Designing a nanobody against Staphylococcus PolC

The target is DNA polymerase III PolC from Staphylococcus, possibly just one domain of it, and the binder is a 118-residue nanobody. All structures and binding effects here are computed estimates that only experiments could confirm.

Target sequence: MAMTNQEKFKVLADQIKIANQLDSEFLEQSELNRVDVSTADRSWIFQITFPYFLSIENYLLFINAIQEEFKSIAKVSCNFTIQNKANQDEYAIKYFSYCIDQTKLSPKVKGQLKQKKLIMSGDVLKVMCQNDVERNHFDKACNGSLIKAYQQCGFDISGIIFETDSVGTEDDLASLEAHIQQEDEQSAREATEKIRKNES

Starting nanobody: QVQLQESGGGLVQAGGSLRLSCAASGTIFSLLNVGWYRQAPGKEREFVATIFRAGLIIYADSVKGRFTISRDNAKNTVYLQMNSLKPEDTAVYYCAVSGRSLGGKLYWGQGTQVTVSS

This is the structural model for those sequences.
């Protein structure tokens, strides 16, 4: 007697004690397609289909519940497929802070990115930066990790790009360039100092 | 204090079958997630199968289609039916339980040896 993928999801939702937080239609239409198990790194990847996007609040409740339930057994993650992507633009903006937190960026860079204005243009998410120096910095630092975080949440956006607005000033550019240069020089001095100490 | 006892291991020819049992005591079995793990000589213990308290079942890819986990809450027992056994299935098989009534910790049985000869 094999369970359907929809029945498997209901069992999962009961197991992690989240069923009462979900609309009954959402619960009935969601699917647990499979769980991919890697013994090498003790990871489980739940492959889940939702009928539509959850609010970011309910998404966080779901993710936290599933990770807490199985934490003694495995490192748990999820890959979502969303059947009806209506209002994807609105959800992409609301998920931004969460998706940034899934990257390996430094807390400083994460904090800066979370403050940026977001614009959806077609199926591309634009992150508005003050100048070309900031844009290049964020683009290199993210190196595609942010789009992968969105893909794991089930978004089908074609790209995430960093753009300048036309309002930047020379003073703003000079200040940012000086700050970046100072950080690079400090890092180089610290590396050189460590080498010098090891040689003494 | 939870106690687990595995049984049903032994020596079997490749292609054969064995059924492992794990009896639990000292706790409310119906509230537990119950699983099987195995450890071959010189290797780390690896996940085989789990049946959760609500009935969700998860298998390692290496055993999918050949092994079947089931539970009988009235007998406080979990089973692992192992079919189409291969020499690489040779290992000590451990029963393990977890659940909120156990503080979220994973508790292990003593293990039972399964040896599959060519």

Residues are numbered sequentially along each chain, not by an antibody scheme. In the starting design, CDR2 makes the most contacts: its F52, L56 and I58 cover a hydrophobic patch formed by target L12, L32, V35, W44 and F70. Beside them, binder F47, in the framework, rests on target V37 and W44, and binder E46 on target T39. Target Q15 forms hydrogen bonds with binder N33 in CDR1 and R53 and A54 in CDR2. In CDR3, R100 makes a salt bridge with target E69 while lying near the like-charged target K17, and the G104 backbone bonds to target S72.

Each substitution below is in the nanobody, and each variant is built on and compared with the best design so far.

Variant 1. I58→K changes a CDR2 residue that packs against target V35 and W44. The substitution is predicted to impair binding severely, and I58 stays. The variant has no reliable docked position. A likely reason is that lysine brings a charge to a nonpolar surface, where it would shed water without finding a partner.

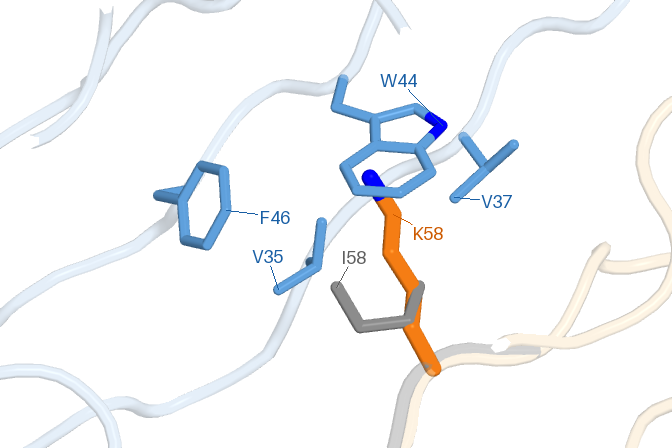
I58→K, overlaid on the earlier design's pose near target V35, V37, W44 and F46, with the old side chain gray, the new one orange and target residues blue. Dashes in these pictures mark polar contacts in a single prediction; the description keeps to bonds found in a majority of the models.

Variant 2. G99→S replaces a CDR3 glycine that has no consistent contact with the target. This is predicted to improve binding, and S99 is carried forward. The serine makes no consistent contact either, though binder A54 now touches target D14 and binder E46 leaves target T39. Serine is less flexible than glycine and may steady the loop, but the contacts do not explain the gain.

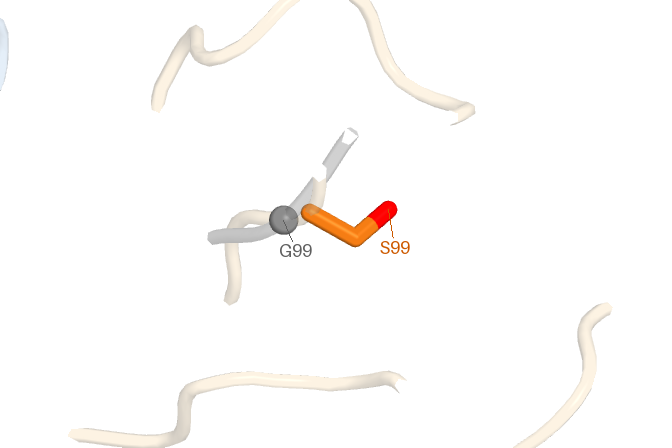
G99→S, with no target residue near enough to be drawn.

Variant 3. A54→V enlarges a CDR2 residue that lies against target D14 and Q15 and bonds to Q15 through its backbone. Predicted binding is impaired, so alanine remains. Valine trades those contacts for one with target V11, and binder R53 loses its hydrogen bonds to D14 and Q15. A new bond from binder K64 to the target V35 backbone does not compensate. The branched side chain probably fits poorly so close to the target helix.

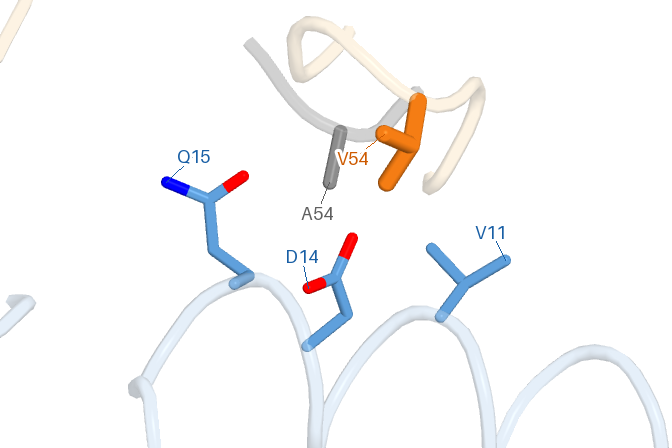
A54→V beside target V11, D14 and Q15.

Variant 4. L106→D alters a CDR3 leucine resting on target I73. The variant is predicted to impair binding greatly and is dropped. Aspartate only grazes target S72, and the bond from binder G104 to S72 disappears. Binder R53 and A54 also lose contacts with target D14, although R53 gains a salt bridge to target E69. A short, charged side chain presumably cannot cover I73 as leucine does, which may loosen this part of CDR3.

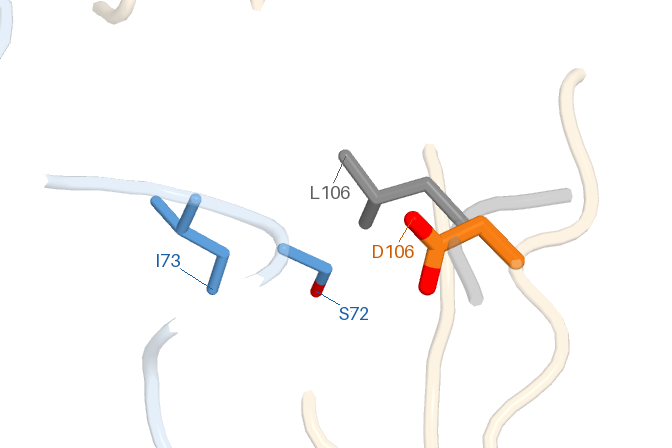
L106→D beside target S72 and I73.

Variant 5. F52→L + I58→V shrinks two CDR2 residues. F52 touches target Q15, W44, F70 and I73, while I58 touches target V35, W44 and F46. Together they are predicted to improve binding, and both are kept. L52 retains Q15 and F70, and V58 retains V35 and W44. Binder T50 now meets target W44 and binder L56 packs on target L32, while binder A54 leaves target D14. Smaller hydrophobic groups may let the neighbors settle closer, but this variant cannot apportion the credit.

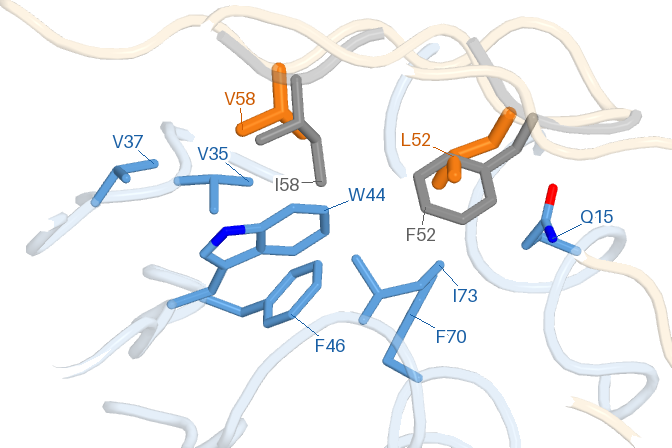
F52→L + I58→V among target Q15, V35, V37, W44, F46, F70 and I73.

Variant 6. A54→G removes the methyl group from a residue that packs on target Q15 and makes a backbone hydrogen bond to it. The prediction is for improved binding, making this the best design so far. Glycine only brushes target V11 and Q15. Binder R53 gives up its bonds to target D14 and its backbone bond to Q15, and forms a salt bridge with target E69. Binder N33 reaches target I73, and binder L52 reaches target W44. Glycine's small size and backbone freedom may let the loop seat more comfortably.

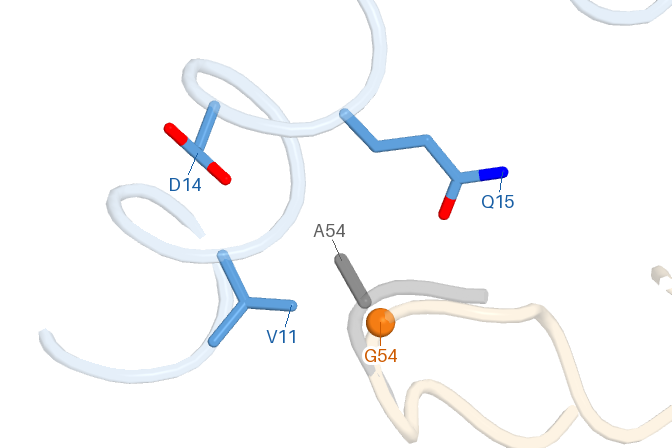
A54→G beside target V11, D14 and Q15.

Variant 7. L56→E replaces a CDR2 leucine nestled among target K8, V11, L12 and L32. Binding is predicted to be badly impaired, and the leucine stays. No dependable pose emerges. Although K8 could in principle pair with glutamate, the rest of this site is hydrocarbon, and burying a carboxylate there probably costs too much.

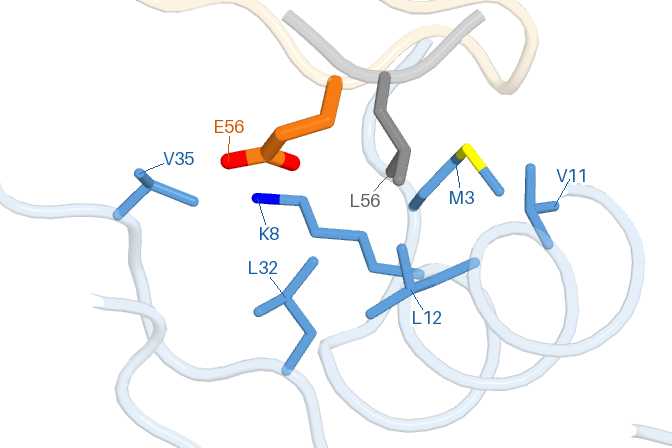
L56→E with target M3, K8, V11, L12, L32 and V35.

Variant 8. L52→I + G55→E changes two CDR2 positions. L52 sits against target Q15, W44 and F70, and G55 has only a glancing contact with target M3. The pair is predicted to impair binding sharply, so neither is kept. The modelled placement becomes too uncertain to read contacts from. Isoleucine branches nearer the backbone and may fit badly, or glutamate may disturb a turn that needs glycine; the two effects cannot be separated.

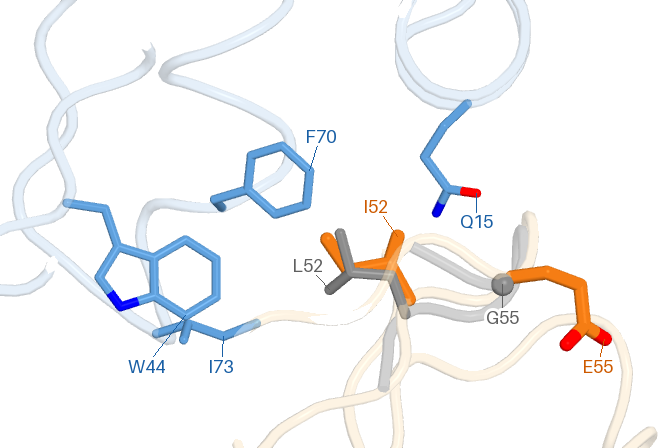
L52→I + G55→E with target Q15, W44, F70 and I73.

Variant 9. R53→S + I57→T again alters CDR2. R53 packs on target Q15, bonds to its backbone and forms a salt bridge with target E69, whereas I57 has no lasting target contact. This combination is predicted to improve binding, and both substitutions go forward. S53 hydrogen-bonds to Q15, T57 stays clear of the target, and binder L52 no longer touches Q15. The arginine's salt bridge appears dispensable. Serine may make its bond at less cost in flexibility, though an indirect contribution from T57 is also possible.

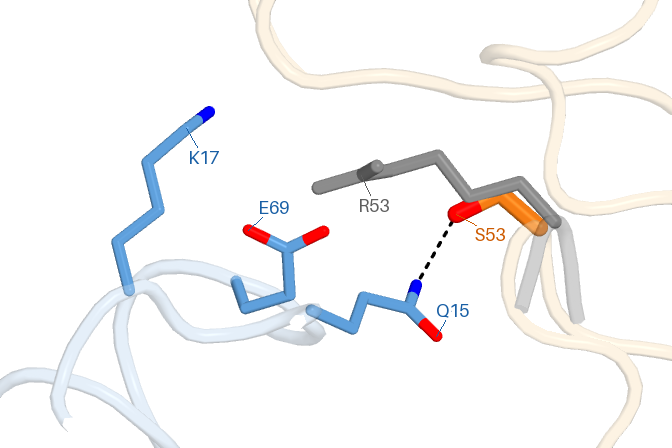
R53→S beside target Q15, K17 and E69.

Variant 10. G54→V adds a side chain where glycine now makes a backbone hydrogen bond to target Q15. Predicted binding is strongly impaired, and glycine is retained. Valine keeps that bond and adds packing on target V11 and Q15, but binder L52 loses target W44. Bulk here may lever the loop away from the hydrophobic patch, so extra local contacts need not help.

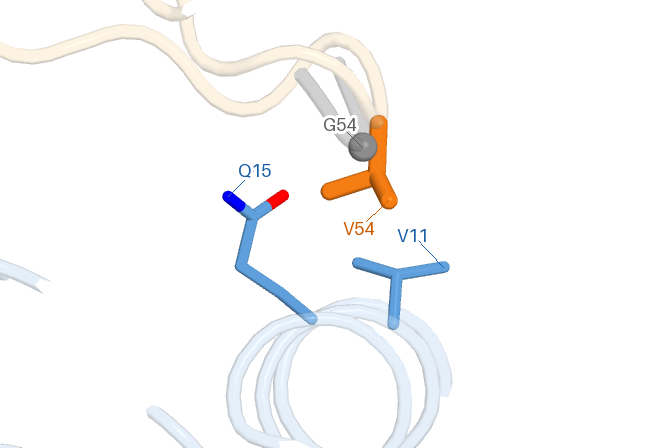
G54→V beside target V11 and Q15.

Variant 11. T50→Y puts an aromatic ring in place of a CDR2 threonine that lies against target W44. It is predicted to impair binding and is set aside. Tyrosine touches both W44 and target I73, with no loss of contacts elsewhere. The contacts offer no clear explanation, though the large ring may be cramped.

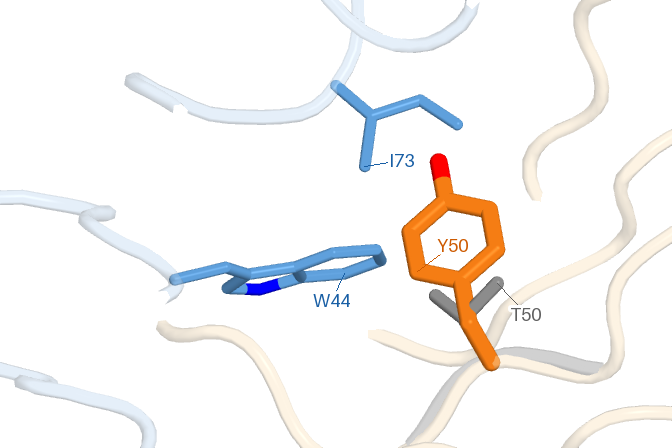
T50→Y beside target W44 and I73.

Variant 12. Y59→W exchanges aromatic residues at a CDR2 position that only skims target V37. Predicted binding is essentially unchanged, and Y59 stays. Tryptophan makes the same marginal contact, suggesting that this side chain contributes little to the interface.

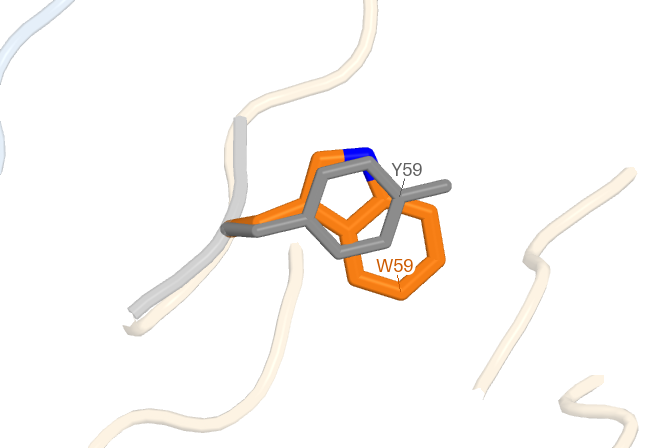
Y59→W, with no target residue close enough to show.

Variant 13. G54→A + V58→I restores two starting residues. G54 bonds through its backbone to target Q15, and V58 packs against target V35 and W44. The double reversion is predicted to impair binding and is not adopted. A54 keeps the bond and adds packing on Q15, while I58 has the same partners as valine. Crowding at 54 would fit the earlier results, but this pair alone cannot establish it.

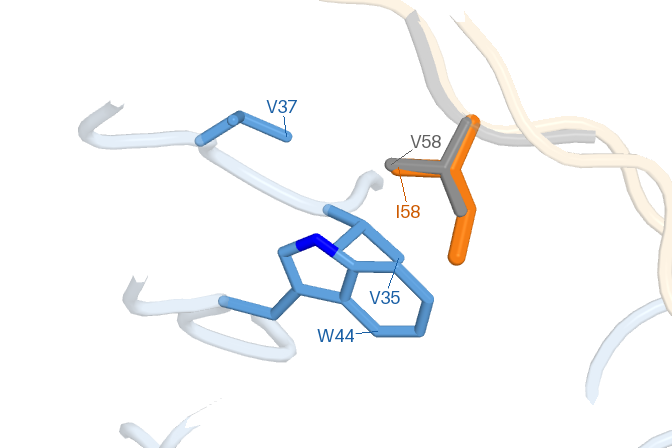
V58→I beside target V35, V37 and W44.

Variant 14. V58→I is now made alone, at the residue covering target V35 and W44. It is predicted to leave binding about the same, so valine stays. Isoleucine keeps both contacts, and binder S98 picks up target I73. This points to G54→A as the cause of the loss in variant 13. It also hints that F52→L drove the gain in variant 5, although the surrounding sequence differed then.

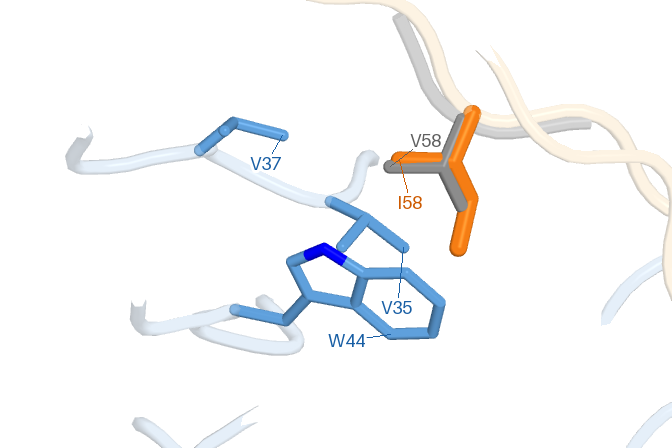
The single substitution V58→I with target V35, V37 and W44.

Variant 15. T50→I + S53→L makes two polar CDR2 residues hydrophobic. T50 touches target W44, and S53 hydrogen-bonds to target Q15. Predicted binding hardly moves, and neither is carried forward. I50 reaches W44 and target I73, while L53 packs on Q15 and bonds to it through the backbone. Binder R100 gains contact with target K17, but binder G54 loses its bond to Q15. Gains and losses may cancel, or both positions may simply tolerate these residues.

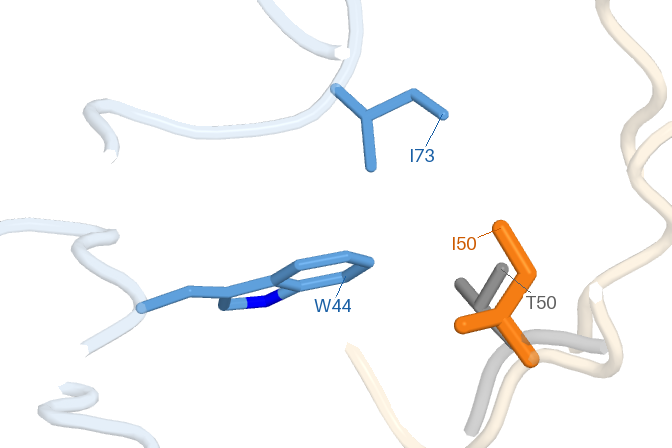
T50→I beside target W44 and I73.

The best design overall is variant 9, which carries F52→L + R53→S + A54→G + I57→T + I58→V + G99→S. It has a confidently modelled interface and is predicted to bind far better than the starting design.

Final nanobody: QVQLQESGGGLVQAGGSLRLSCAASGTIFSLLNVGWYRQAPGKEREFVATILSGGLTVYADSVKGRFTISRDNAKNTVYLQMNSLKPEDTAVYYCAVSSRSLGGKLYWGQGTQVTVSS

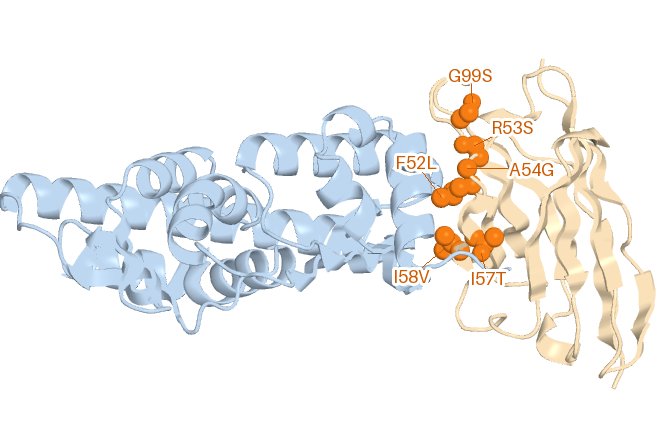
The final complex, with the target pale blue, the binder pale orange and side chains that differ from the start as orange spheres.

For this target, the predictions favor a hydrophobic center of modest side chains. Binder F47, T50, L52 and V58 surround target W44, with L52 also meeting target F70, and binder L56 covers target K8, V11, L12 and L32. Leucine suits 52 and 56, and either valine or isoleucine suits 58. Around this center, target Q15 takes hydrogen bonds from binder N33, S53 and the G54 backbone, and glycine is the preferred residue at 54. In CDR3, R100 pairs with target E69, while S98, G104 and L106 gather at target S72. Serine is favored over glycine at 99, despite making no steady contact.

The predictions argue against lysine at 58, acidic residues at 56 or 106, added bulk at 54, tyrosine at 50, and I52 combined with E55. Overall they favor a close, uncrowded fit that keeps charges off the hydrophobic surface.